Mutations in a minibinder against the ribonuclease P protein component

The binder covers a surface where helices and loops meet a stretch of beta sheet on the ribonuclease P protein component from Desulfobacterales. This face is rich in arginine and lysine, with aromatic and aliphatic side chains among them. The protein belongs to the enzyme that trims the 5′ leader from precursor tRNA.

Target sequence: MEHTAPTIRHRFSKDDRLLARAEFVHLATNAPRVSDRYFIAFFASAKKQNSRIGITVSRKVGNAVTRNRIKRLAREFFRHHRNMLTRPLDVHLIAKREAAGSGGQTVFLSLENIFRRIESFKK

Starting binder, 90 residues: DEEKLLFATGFLIAVSDIDIDLNKKGDDFIIILFPDNPEDEGEDGEPELVVENLTFDQFLEVLFEFVKFEMGEENAKKLIKSLAEFFESQ

In silico complex, binder last:
């Protein structure tokens, strides 16, 4: 009997994610960054007609409950405030430790500030 | 260094989809891998693998091997080069 080969489970869509993420890696080395007390954001011109958001919350920030809460807050913010970006951008957020103890309104104010600074960034 | 490690950790998770933590103790680097945790899991798991006492060069080599399986050799090389430059930047 053989080893179970690490097969790409096609339901994961991993190949699609890897291509998009590899482009973020390349852009992150040259892409502008904006940060405040709660988040680091890097961004680039979107590959699609609409802006997209990615959010990463590492274990340095908190436990699983805390990390999932921050991800949810960031996605909710984007759903309601994506029109702050007047051109299509791919934005990736990385949460800082200070986001763990922050209430939802504080997170929203931080992300609003970050989006305004991204929008003010000229090429 | 603490902010650089936080960024690098988050960046690797984003681009490789590996549940990983990057730490430093003194001059030595530490890489911690966690088991895959489906989106609805509400608890932290125990580490699956801990690699410690790594020099900076060894740290990059181990990261390369982990990332290579997720994104292929060519993309992994680009990622590791970018991380090396990031850690060396001021």

All structures here were predicted, and every outcome reflects a computed assessment of the modelled interface, with nothing measured. Each mutant was made from, and compared with, the best design so far, called the parent. The first parent was the starting binder, which could not be placed reliably on the target.

G10Q, in the binder's first helix, lowered predicted affinity. Neither parent nor mutant had a dependable binding mode, so no contact accounted for the drop. Glutamine generally suits a helix better than glycine, but it also needs much more room. The mutation was discarded.

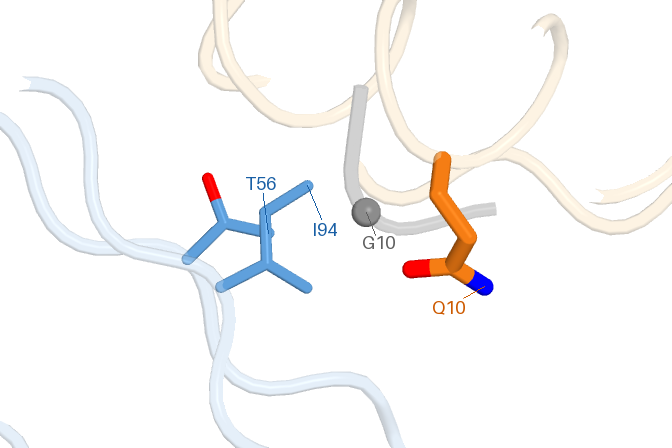
G10Q near target T56 and I94, with the old side chain in gray, the new one in orange and target residues in blue, as in all the close-ups. Dashes in these pictures mark polar contacts in a single prediction; the description keeps to bonds found in a majority of the models.

With D19N, the modelled interaction got weaker. The mutation removed a negative charge from a binder loop while keeping nearly the same shape. That may have reduced attraction to the basic target, though the position of the binder was too uncertain to tell.

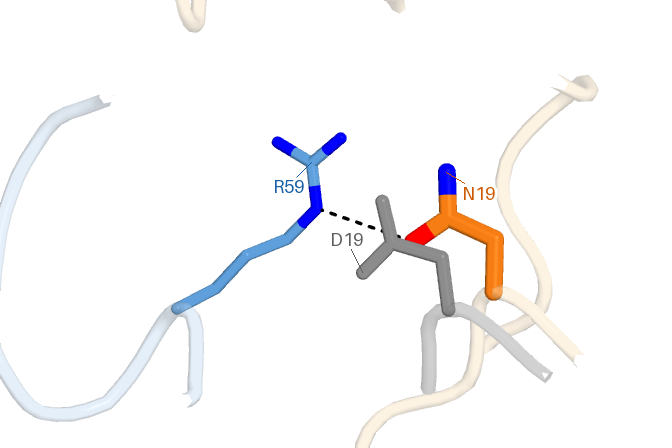
D19N beside target R59.

F7E+I13K+N23W made predicted affinity fall. Two hydrophobic residues of the first helix became charged, and the first strand gained a bulky tryptophan. The binder still had no settled position, and the effects of the three could not be separated.

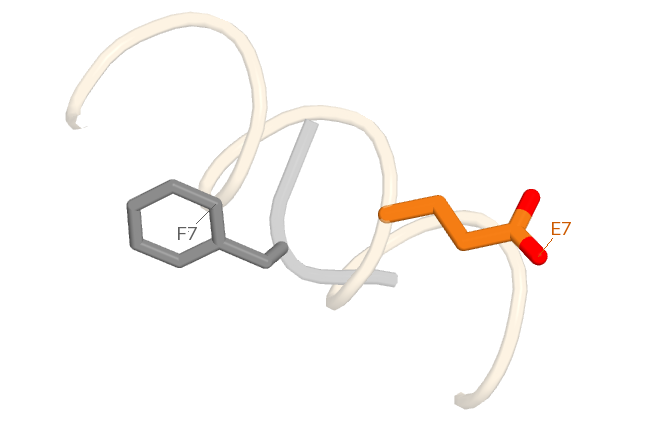
F7E, with the old binder overlaid on the new pose and no target residue near enough to draw.

F86M weakened the modelled interaction. A flexible side chain replaced an aromatic ring in the binder's third helix, keeping the position hydrophobic. There were no trustworthy contacts from which to explain the result.

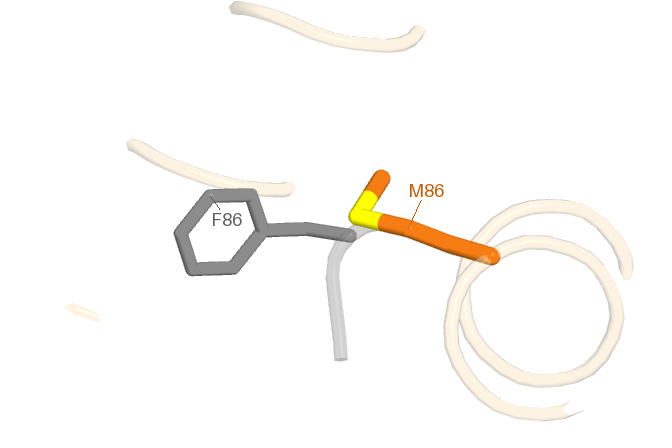
F86M, with the old binder overlaid on the new pose and no target residue in range.

Predicted affinity also fell with L79E. An acid in place of this third-helix leucine might have disturbed the binder's own packing, but the complex remained unresolved. Extra negative charge was evidently not enough here, even against a basic target.

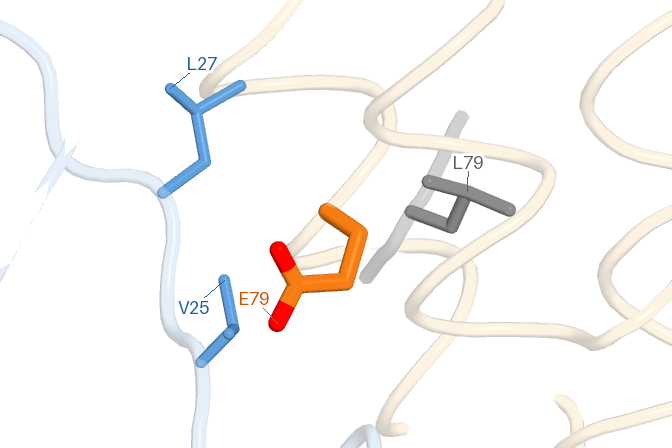
L79E near target V25 and L27.

A14P gave a weaker modelled interaction, again without a reliable placement. Proline lacks the backbone NH needed for a helical hydrogen bond, so it plausibly distorted the first helix.

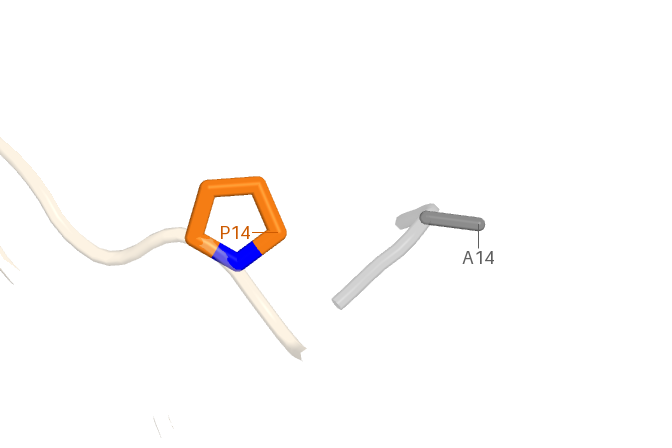
A14P, with the old binder overlaid on the new pose and no target residue close by.

For F7S+T9Q+F86E, predicted affinity went down. Aromatic rings in the first and third helices gave way to polar groups, and a first-helix threonine became a longer amide. Loss of hydrophobic packing was a possible cause, but no dependable contacts were available to support it.

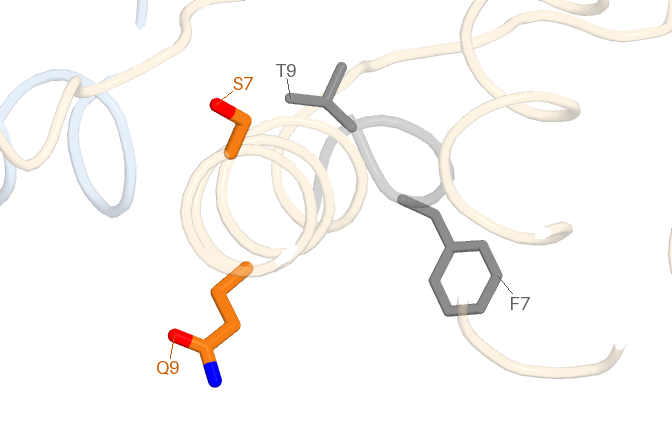
F7S and T9Q, with the old binder overlaid on the new pose and no target residue near enough to draw.

L6M+S16Q+E41R left the modelled interaction weaker. The first two mutations altered the first helix, while the third reversed a loop charge, which could be unwelcome near so many basic residues. The binding mode stayed uncertain, and the starting binder remained the parent.

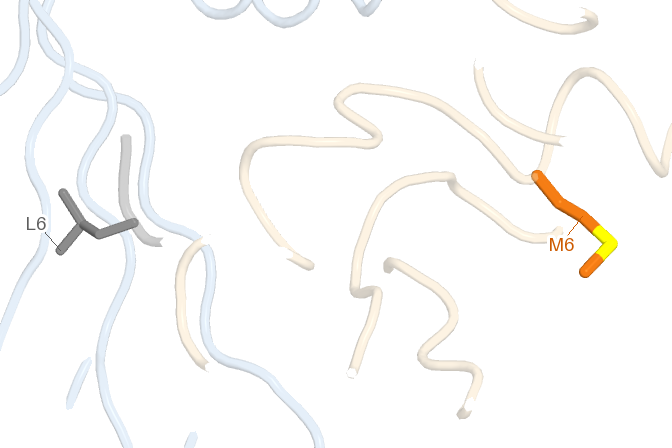
L6M, with the old binder overlaid on the new pose and no target residue in range.

I32T raised predicted affinity. The binder could now be placed on the target, although T32, in its second strand, made no consistent contact there. Threonine keeps the beta branching that suits a strand while being smaller and more polar than isoleucine. The benefit was presumably indirect, perhaps through the way the binder's sheet packed against its helices. This mutant became the parent.

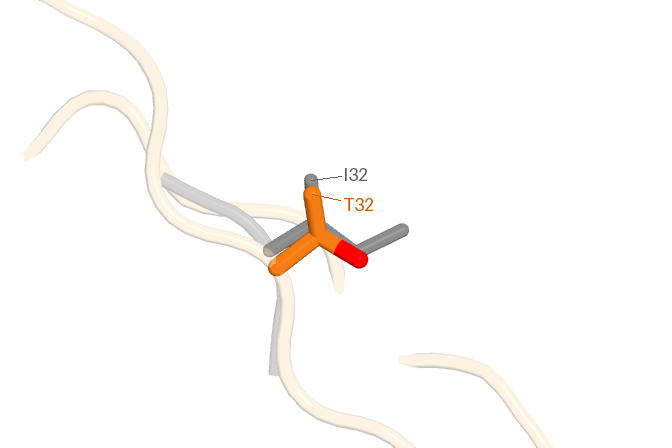
I32T, with no target residue close enough to draw.

L5W+T9Q+V15E, all in the first helix, lowered predicted affinity. In the parent, binder L5 had grazed target K60, T9 had rested against that same lysine, and V15 had packed against target F24. The mutant lost its reliable placement. A carboxylate is a poor substitute for valine beside an aromatic ring, which made V15E a reasonable suspect, though the larger side chains at 5 and 9 could also have contributed.

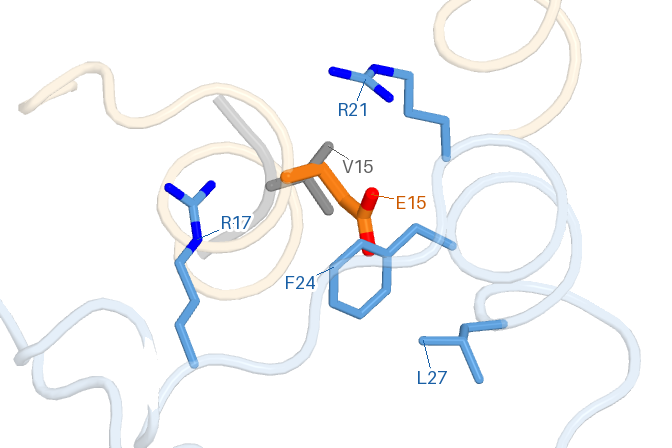
V15E overlaid on the parent's pose, with target R17, R21, F24 and L27.

The modelled interaction weakened with I13N+P38K+D40Q. Binder I13 had lain against target T56 and S58, and loop residue P38 had just brushed target R9. Binder D40 had formed salt bridges with target R67 and K71, along with a backbone hydrogen bond to N68. The mutant had no dependable binding mode. Neutral glutamine cannot replace those charge pairs, asparagine offers less nonpolar surface than isoleucine, and the new lysine was introduced near basic residues. Any of these might have mattered, and the set was dropped.

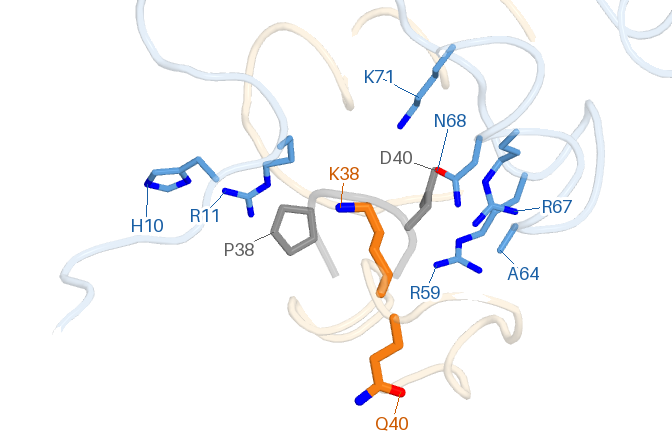
D40Q and P38K overlaid on the parent's pose, with target residues including R59, A64, R67, N68 and K71.

F7I+F11Q+E39D produced a large rise in predicted affinity. Binder F7 had packed against target I40, F42 and I94 on the sheet, and the smaller I7 kept I40 and F42. Binder F11 had contacted target F24, L27 and F42, whereas Q11 lay against A28. At loop position 39, aspartate only skimmed target N68, as glutamate had.

The binder also shifted, bringing its A14 against target F24, V15 against V25 and D19 against R59. A likely reading is that the two rings had held the first helix off the surface, and that slimmer side chains let it settle. This would not make every smaller residue suitable at 7, since glutamate and serine had appeared there in mutants with lower predicted affinity. No mutation was isolated, and all three were carried into the new parent.

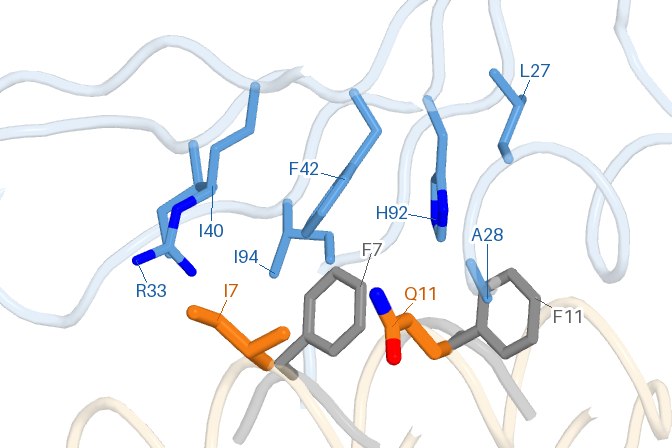
F7I and F11Q, with target residues including L27, A28, I40, F42 and I94.

With L22K+L79R+F86I, predicted affinity fell steeply. In the parent, the backbone of binder L22 had hydrogen bonded to target K60, L79 had lightly touched A28 and T29, and F86 had packed against R33. The mutant could no longer be positioned with confidence. A lysine at 22 could in principle keep the backbone bond, but would bring positive charge close to K60. Both leucines may also have supported the binder's fold, an idea consistent with the earlier decline for L79E.

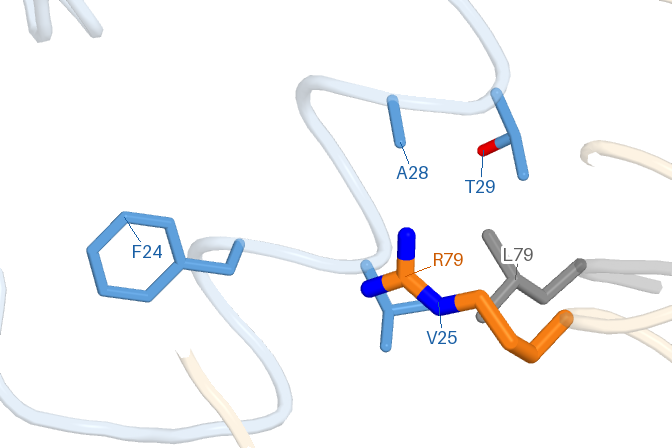
L79R near target F24, V25, A28 and T29.

I13V made the modelled interaction much weaker. Binder I13 had reached both T56 and S58 of the target, while valine reached only T56. The binder moved, and its D19 stopped packing against target R59. As a lone mutation removing just one methylene group, this was the clearest evidence that fit at a single position mattered. The full length of isoleucine appeared to hold the helix in register. Lysine and asparagine at 13 had also accompanied declines, though only in combinations.

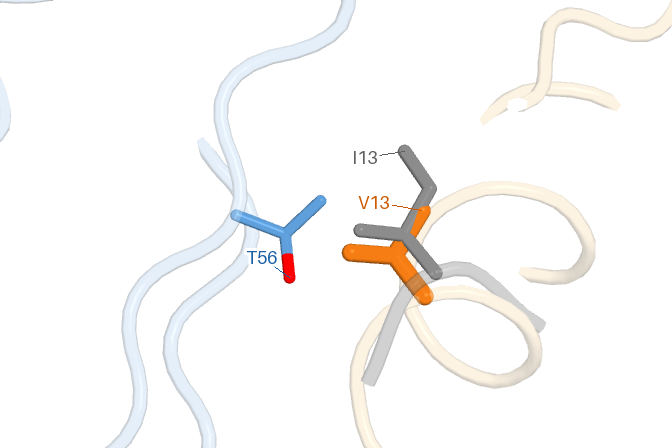
I13V beside target T56, with the old binder overlaid on the new pose.

F34Y+D44G+K78E brought predicted affinity down. Binder D44 had made salt bridges with target R59 and R67 and a hydrogen bond to the backbone of A64; glycine retained only a slight touch on R59. Binder Y34 packed against R59 as phenylalanine had, and E78 remained marginal, brushing target V25 as well as T29 and N30. Binder T9 and D21 gained packing against target K60, but this did not compensate. Losing the D44 carboxylate was the most plausible cause, although it was not tested alone.

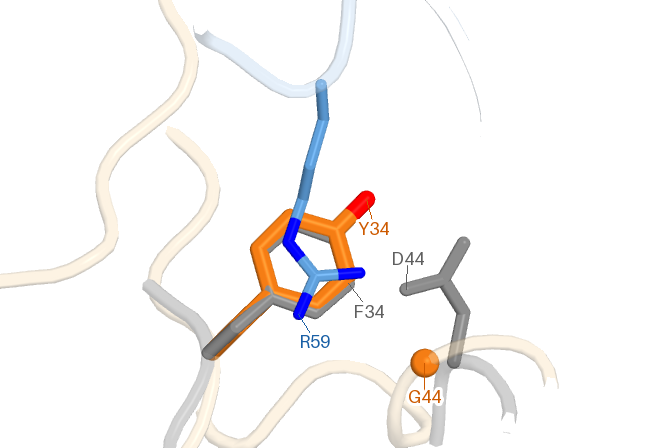
D44G and F34Y around target R59, with the old binder overlaid on the new pose.

A sharp fall in predicted affinity followed A14P+D21A+M71N. Binder A14 had sat against target F24, D21 had formed a salt bridge with K60, and M71, in the second helix, had packed against R21 and V25. No reliable binding mode survived. The set put a helix breaker at the interface, removed a charge pair and exchanged a hydrophobic side chain for a short polar one. Proline at 14 had already lowered predicted affinity by itself in the starting binder, but its share here was unknown.

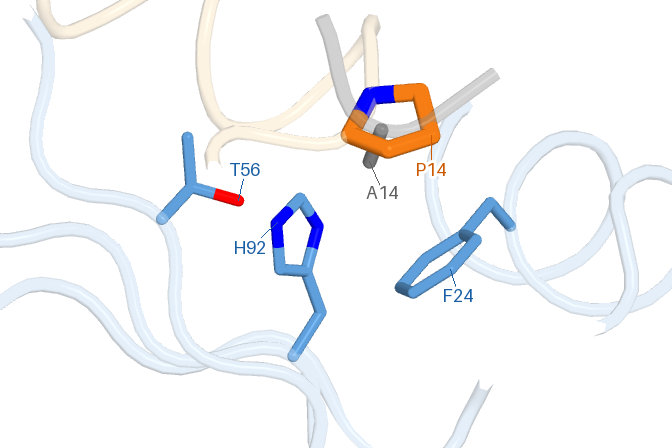
A14P overlaid on the parent's pose, with target F24, T56 and H92.

G10A+G42E+M71I strengthened the modelled interaction. Binder G10 had only grazed target T56, H92 and I94, whereas the methyl group of A10 packed against T56 and I94. Binder I71 preserved methionine's contacts with target R21 and V25, and E42, like the glycine before it, hardly touched A64. Elsewhere, binder D17 gained a salt bridge with target R21 and D21 packed against K60, while D19 lost its packing against R59.

Alanine probably filled a small gap and steadied the helix. Together with the decline for G10Q, this suggested room for a methyl group but perhaps little more, though the gain belonged to the three mutations jointly. All were kept.

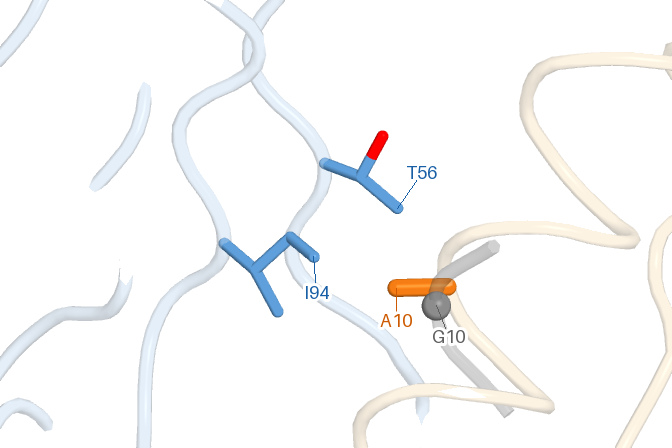
G10A against target T56 and I94.

That mutant was the best design overall, carrying F7I+G10A+F11Q+I32T+E39D+G42E+M71I relative to the start. Its predicted affinity was far higher than the starting binder's, and its interface was modelled with confidence.

Final binder: DEEKLLIATAQLIAVSDIDIDLNKKGDDFIITLFPDNPDDEEEDGEPELVVENLTFDQFLEVLFEFVKFEIGEENAKKLIKSLAEFFESQ

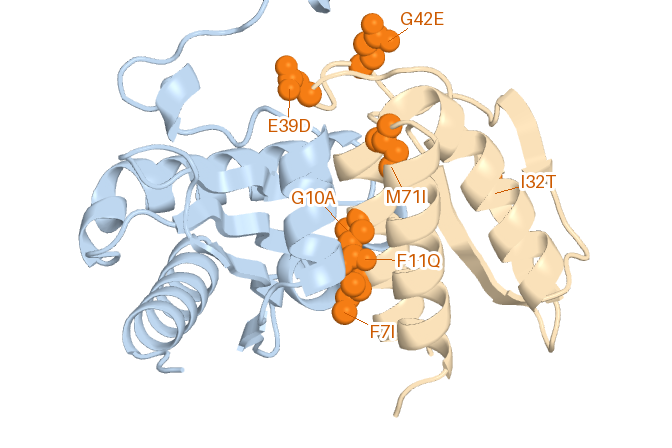
The whole final complex, with the target in pale blue, the binder in pale orange and side chains that differ from the start as orange spheres.

For this target, the predictions favor an unbroken first helix with compact side chains fitted closely to the surface. In the best design, binder I7 met target I40 and F42, A10 met T56 and I94, and Q11 lay against A28. Binder A14 and V15 covered target F24, with V15 and I71 sharing V25. Isoleucine at 13, spanning target T56 and S58, had the most direct support. Threonine at 32 was also favored on its own, despite making no steady contact.

Around this packing, the predictions favor acids placed opposite particular basic residues. Binder E3 paired with target K96, D17 and E70 with R21, D19 with R59, D21 with K60, D40 with R67 and K71, and D44 with R59 and R67. The changes to avoid are shortening I13, putting proline at 14 or glutamine at 10, and introducing charge at 79. With less certainty, because the evidence came from combined mutations, the predictions also argue against keeping both aromatic rings at 7 and 11, making 15 or 71 polar, and removing the acids at 21, 40 and 44.